Student: A lysine on one of the target's helices, with a histidine right beside it, marks the site this antibody Fv faces. The target is TnpB, an accessory protein of bacterial IS66 family insertion sequences.

Target sequence: MFNFSSSLRIYLCVDPTDMRKAFNGLYAIAKHQLDLNPMDGSLFLFANRRRDRVKLLYWDGTGFWVLAMRLEKGTFWWPGRTEANHTKWS

Starting Fv: VH: EVQLEQSGAELMKPGASVKISCKATGYTLGDSWSEWIKQRPGHSLEWIGEIFLGDGISYYNEKVKGKVTFTADASSNTAYMQLSSLTSEDSAVYYCARRERGEIYWGQGTTLTVSS VL: DIELTQSPATLSVTPGDSVSLSCRASQSVDDVFHWYQQKSHESPRLLIKYGTPRDSGIPSRFSGSGSGTDFTLSINSVETEDFGVYFCQQTLQMSTTFGGGTKLDIK

Folding the sequences together gives this model.
Amino acid sequence: MFNFSSSLRIYLCVDPTDMRKAFNGLYAIAKHQLDLNPMDGSLFLFANRRRDRVKLLYWDGTGFWVLAMRLEKGTFWWPGRTEANHTKWS
Amino acid sequence: EVQLEQSGAELMKPGASVKISCKATGYTLGDSWSEWIKQRPGHSLEWIGEIFLGDGISYYNEKVKGKVTFTADASSNTAYMQLSSLTSEDSAVYYCARRERGEIYWGQGTTLTVSS
Amino acid sequence: DIELTQSPATLSVTPGDSVSLSCRASQSVDDVFHWYQQKSHESPRLLIKYGTPRDSGIPSRFSGSGSGTDFTLSINSVETEDFGVYFCQQTLQMSTTFGGGTKLDIK
């Protein structure tokens, strides 16, 4: 299991993400759309439009991890878009 | 309007080092990627690497590892690329590019000539 | 690294002709793929970003198509200002790459 520090940065991509995207696709969103660094050790969270599926992108210093989760009932709460296309959760 | 102004042309001897600057104007500093691209005469564009201004972390093309160092100075809104141990293979035009919110801005290029 | 192969290397046309420039990737780049124009002694100019959308201010005679591994830049009714070199670029991976270029010359 991962050993995350209490100072871990977590970013949520506000716009819906195609859940067919994996390593390179999520990397490209974080870097090119969100203007963030996907390799700085932060967690990057992405959800589909229905908000019943989430993917997490994480760089561990050597490689990327993609964790995928599907709710069998209900949906995730997800921030709405106000001004930014991402929300920091710390 | 964002503009990237690069330092002027350089004529250098083999074995020397050079530092090329790229200053952004007409734009408030933000967290963005500053990229560096090499183009030898008659050749295509070659990605050298990049630095994220938000954290100062650099990433390099493996082909230039050990030759190139990126730095940035947030107070002057300027990114730098230093090339060391110059050879004739380093003679090229070097571009900086700044990427933000899906937009890409290019500097005017800096011509480097390495000649004995 | 993902290799991008552009064809043809050179294309000679008369103003008013319509042309298509090809770029093939060695593996899928999805739609994280861009086209640039570079005129002599100038910086590259972004034409098409992320597969098909034109960048702001780019004339509608330029259009991009394709996805995955095969991409085409089309110029409908070439104008004299369109001559130069055209490059494709993928930015899907950190090691971004450019194609070798297609030179568009006046016949």

Tutor: Those are K31 and H32. Target residues go unprefixed, while H: and L: mark the heavy and light chains, each numbered sequentially. Every structure and binding effect here is a computed estimate, presumably reasonable, but never measured.

Student: The first design pairs H:D31N with L:Q93G. H:D31 grazes D35, and L:Q93 grazes N24 and Y27. How does it fare?

Tutor: It ranks better and becomes the baseline. H:N31 still grazes D35, L:G93 brushes only Y27, and L:M94 gains packing on W59. Removing a negative charge near D35 may help, as may a more flexible light-chain loop, but the two cannot be separated.

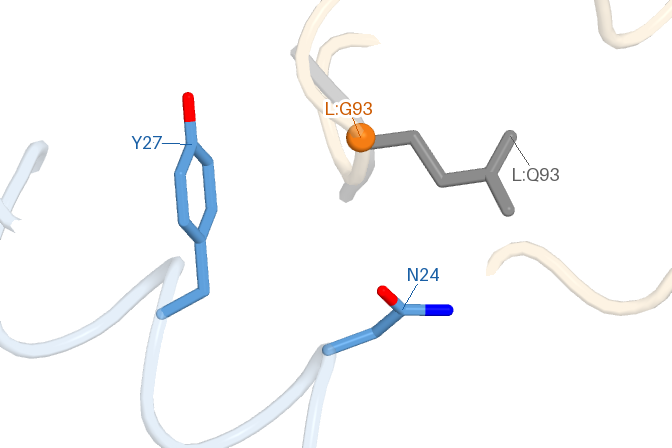
L:Q93G beside N24 and Y27, with the old side chain gray, the new one orange and target residues blue. Dashes in these pictures mark polar contacts in a single prediction; some don't hold up in repeat predictions, and the text doesn't count them.

Student: What about H:E50D with H:R99E? H:E50 forms a salt bridge with K31, while H:R99, also near that lysine, packs against H32 and hydrogen-bonds to it.

Tutor: That scores far below the baseline, with no reliable placement of the antibody. Aspartate may be too short to reach K31, and glutamate reverses the charge beside H32. Either could be responsible.

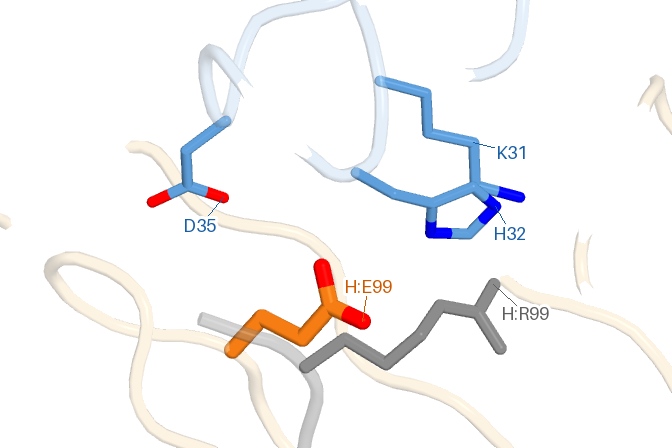
H:R99E with K31, H32 and D35.

Student: L:L92 rests against N24. What does L:L92V do?

Tutor: It brings a predicted gain and is carried forward. Valine still packs on N24, although the backbone hydrogen bond from L:T91 to H32 disappears. Perhaps the shorter side chain fits the helix more easily; the contacts alone do not explain it.

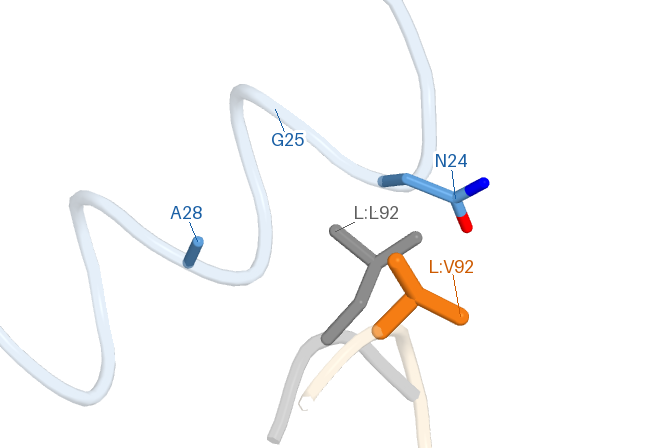
L:L92V near N24, G25 and A28.

Student: Next come H:Y59I and L:Y50H. H:Y59 hydrogen-bonds to N37 and packs on M39, and L:Y50 lightly touches H32 and Q33.

Tutor: The pair ranks far worse. Isoleucine keeps M39 but cannot bond to N37, and L:H50 only skims H32. H:I57 picks up D40, but H:F52 loses D35, L:V32 loses A28, and the H:G102 backbone bond to H32 goes. The missing H:Y59 hydroxyl is one plausible cause of this wider shift.

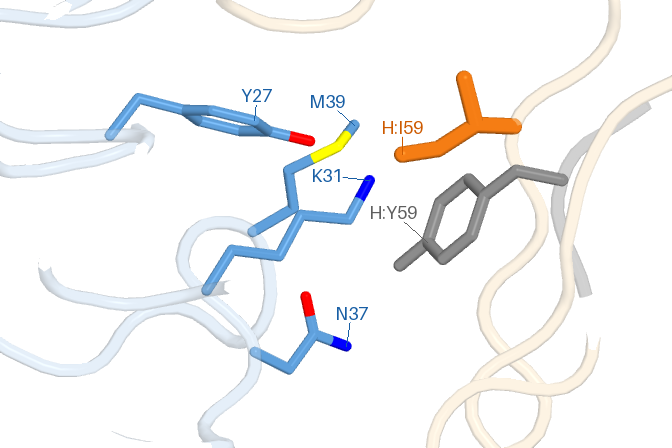
H:Y59I among Y27, K31, N37 and M39.

Student: And L:V32Y with L:M94E? The valine packs on A28, the methionine on M39.

Tutor: Together they are expected to hurt. L:Y32 packs on A28 and H32 and bonds to Q33, while L:E94 lies against Y27 instead of M39. Other contacts appear, including a salt bridge from L:D30 to K21, but H:G102 loses its bond to H32. The bulky tyrosine may displace the antibody, so added contacts need not mean a better fit.

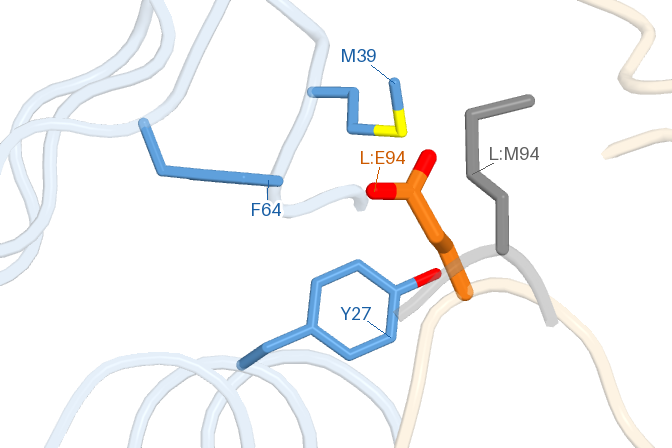
L:M94E with Y27, M39 and F64.

Student: Suppose H:E50Y alone replaces the glutamate that pairs with K31.

Tutor: The predicted loss is large. Tyrosine finds a hydrogen bond to Y27, but the salt bridge is gone. With only one mutation involved, this is good evidence for glutamate here, probably for both its charge and its fit.

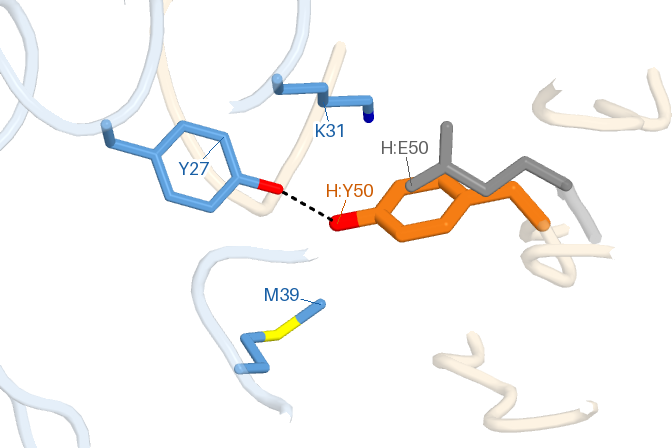
H:E50Y beside Y27, K31 and M39.

Student: L:T91 now has only slight contact with H32. How does L:T91S compare?

Tutor: It ranks about level, so threonine stays. Serine restores the backbone bond to H32, while L:V32 comes off A28. Those changes may offset each other.

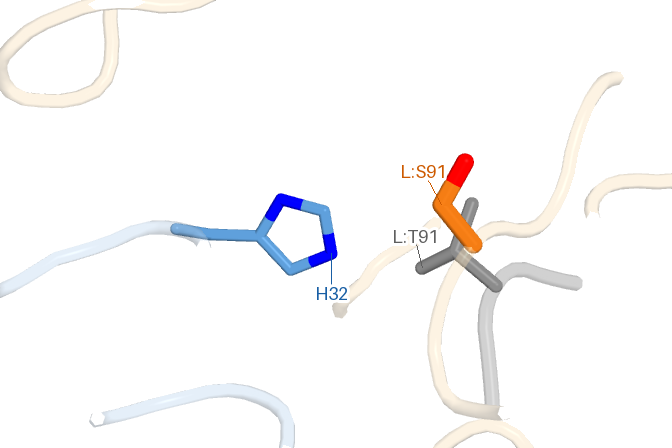
L:T91S next to H32.

Student: What if L:T91I, at that same light contact with H32, accompanies L:M94E, which replaces the methionine on M39?

Tutor: That design scores below the baseline. Isoleucine packs on H32, and glutamate stays against M39. A larger, greasier residue may crowd the histidine, though the glutamate could also contribute.

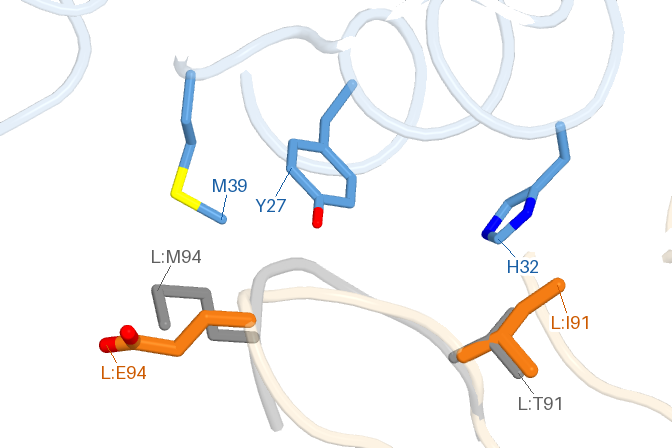
L:M94E and L:T91I with Y27, H32 and M39.

Student: Consider H:D55E with L:S28G. H:D55 hydrogen-bonds to N37, near the like charge of D40, and L:S28 just brushes N24.

Tutor: The ranking hardly moves, and neither is kept. Glutamate retains N37, reaches R9 for a salt bridge and packs on D40. L:G28 still brushes N24, to which L:D30 now bonds. Continued repulsion from D40 may cancel the new attraction.

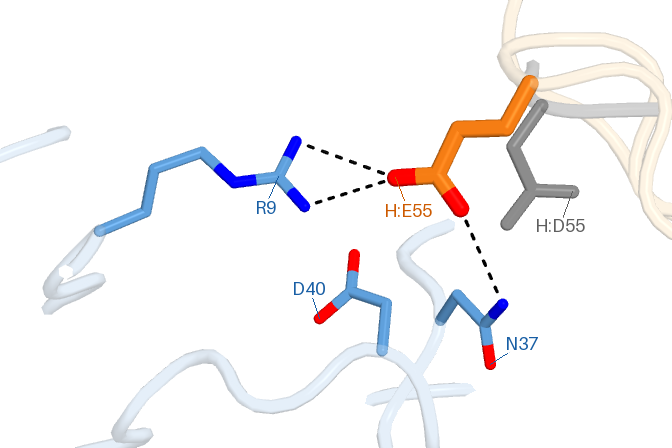
H:D55E with R9, N37 and D40.

Student: How about H:Y59R and L:G93S? The tyrosine holds N37 and M39, and the glycine grazes Y27 and K31.

Tutor: They rank worse. Arginine keeps the M39 packing but loses the N37 bond and brings positive charge near K31. Serine merely skims N24 and Y27, so the arginine seems the likelier cause.

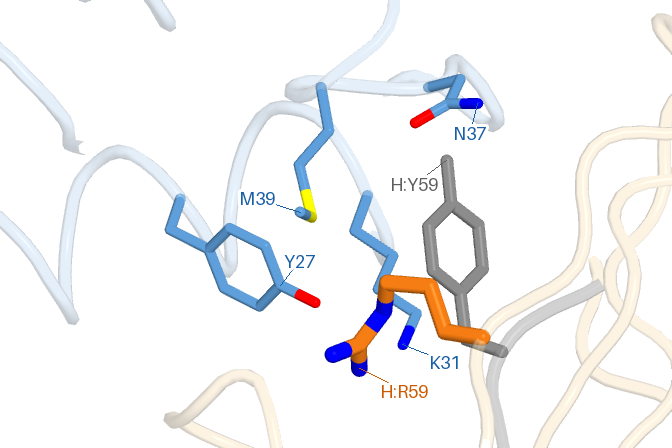
H:Y59R among Y27, K31, N37 and M39.

Student: Now H:E100Q joins L:M94E. H:E100 sits at the fringe of H32 and D35, and L:M94 packs on M39.

Tutor: This scores above the baseline and replaces it. Both new residues keep those contacts, and L:D30 gains a hydrogen bond to N24. Neutralizing an acid near D35 could relieve repulsion. L:M94E also appears in two designs that rank worse, so its own effect remains unclear.

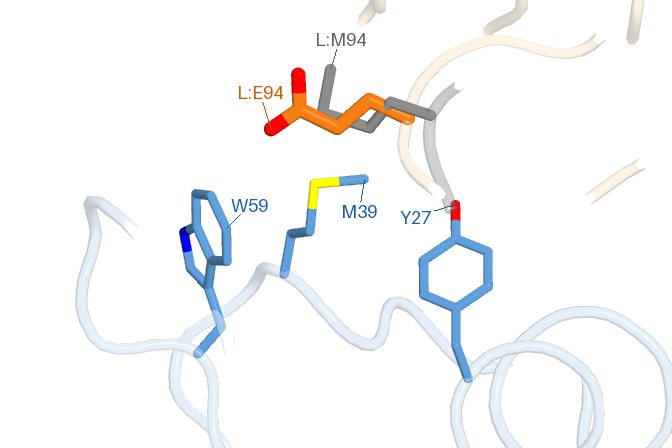
L:M94E with Y27, M39 and W59.

Student: In this baseline, L:S28 makes a backbone hydrogen bond with N24, and L:G93 makes one with Y27. What follows from L:S28P and L:G93R?

Tutor: Essentially no predicted change, so the baseline stands. Both bonds give way to glancing contact, L:D30 and L:V32 let go of N24, and L:Y50 loses a bond to H32. L:E94 gains a backbone bond to Y27. That so much shifts at so little cost suggests these light-chain contacts are adaptable.

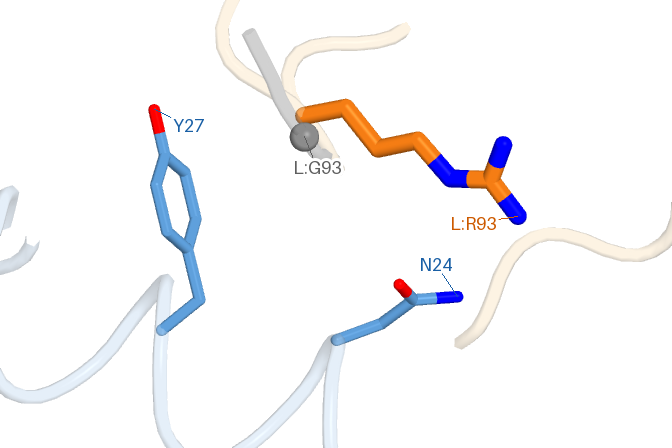
L:G93R beside N24 and Y27.

Student: Take H:W33F with H:I57L. The tryptophan packs on K31 and N37 and bonds to the L36 backbone, while the isoleucine grazes N37.

Tutor: A predicted loss. Phenylalanine preserves the packing but lacks the indole NH that bonds to L36. Leucine grazes N37 much as before, which points toward the tryptophan substitution without isolating it.

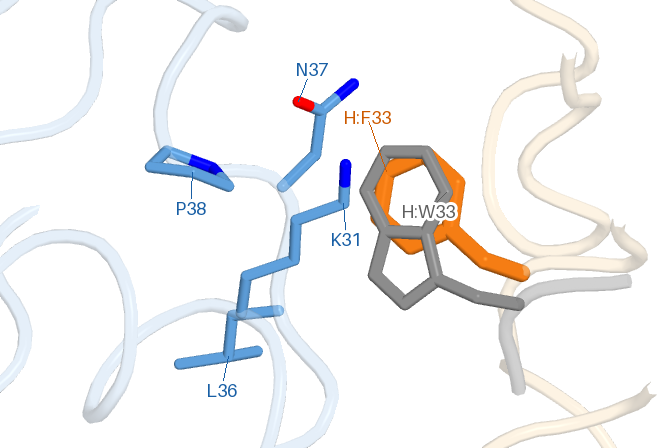
H:W33F with K31, L36, N37 and P38.

Student: H:F52 lies across D35, L36 and N37, and H:R99 packs on H32. What happens with H:F52K and H:R99K?

Tutor: The design ranks far worse, and the prediction settles on no trustworthy complex. Lysine offers neither phenylalanine's ring nor arginine's flat guanidinium, so lost packing at either position could explain it.

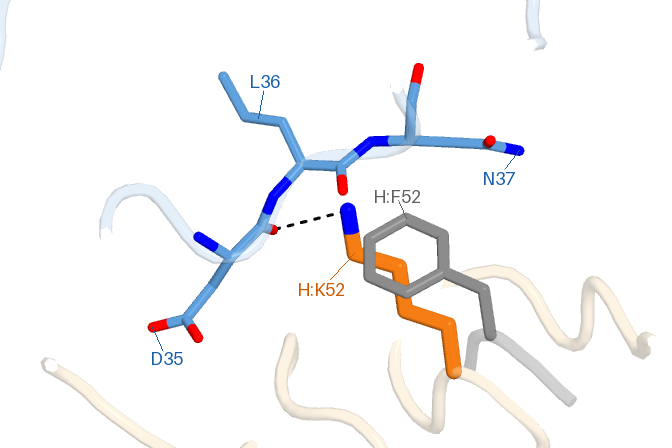
H:F52K near D35, L36 and N37.

Student: And H:Y59D with L:S28F? These replace the tyrosine on N37 and M39 and the serine whose backbone bonds to N24.

Tutor: They score far below the baseline, with a placement too uncertain to read contacts from. Aspartate would offer M39 little to pack against, and phenylalanine might crowd N24. Every replacement of H:Y59 accompanies a loss, though always with a second mutation.

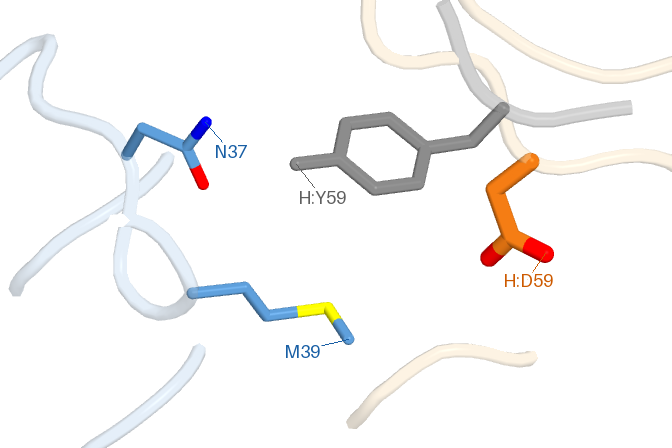
H:Y59D with N37 and M39.

Student: What does H:D55Y do by itself, replacing the aspartate that bonds to N37 close to D40?

Tutor: It is expected to hurt badly. Tyrosine removes the like-charge pairing, and both packs on D40 and bonds to it, but gives up N37. Since glutamate keeps N37 in a design that ranks level, that bond seems to matter more than relieving the repulsion.

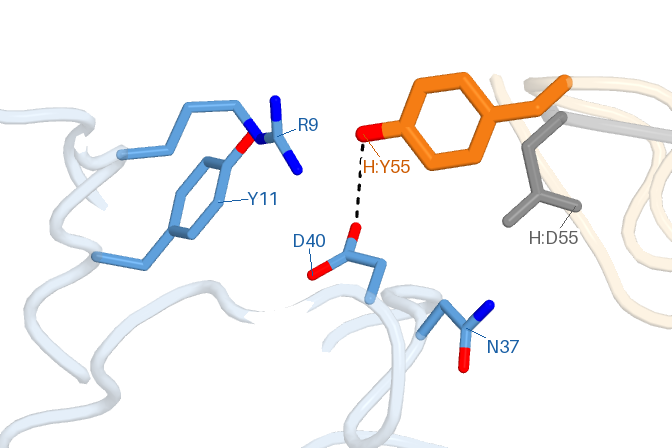
H:D55Y with R9, Y11, N37 and D40.

Student: Which design is best overall?

Tutor: The one carrying H:D31N, H:E100Q, L:L92V, L:Q93G and L:M94E. It ranks far better than the start, with moderate confidence in its predicted interface.

Final Fv: VH: EVQLEQSGAELMKPGASVKISCKATGYTLGNSWSEWIKQRPGHSLEWIGEIFLGDGISYYNEKVKGKVTFTADASSNTAYMQLSSLTSEDSAVYYCARRQRGEIYWGQGTTLTVSS VL: DIELTQSPATLSVTPGDSVSLSCRASQSVDDVFHWYQQKSHESPRLLIKYGTPRDSGIPSRFSGSGSGTDFTLSINSVETEDFGVYFCQQTVGESTTFGGGTKLDIK

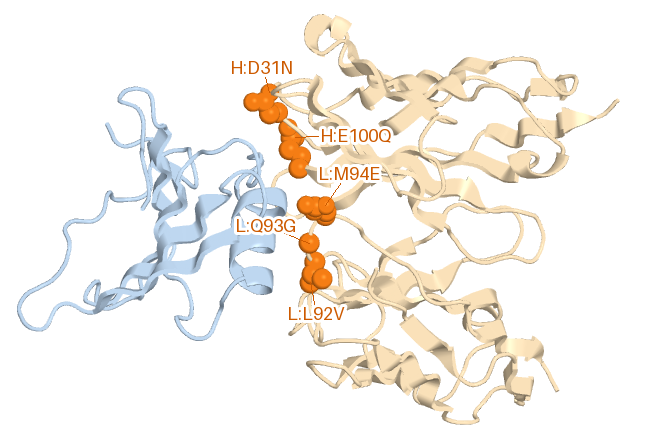
The whole final complex, with the target pale blue, the binder pale orange and side chains that differ from the start as orange spheres.

Student: So what does this target want from a binder?

Tutor: The predictions favor a heavy-chain core built around K31 and the loop from D35 to M39. The clearest preferences are glutamate at H:50 for K31 and an acidic hydrogen-bond partner at H:55 for N37. Paired mutations also support H:W33 for packing and the L36 backbone, and H:Y59 for N37 and M39. They less directly support the flat side chains of H:F52 on the loop and H:R99 on H32.

Around that core, the predictions favor a compact valine at L:92 against N24 and, tentatively, neutral amides at H:31 and H:100 near D35. L:28 and L:93 appear more tolerant. They argue against extra bulk at L:32 or L:91, positive charge at H:59 near K31, and trading the K31 salt bridge or the N37 bonds for new contacts elsewhere.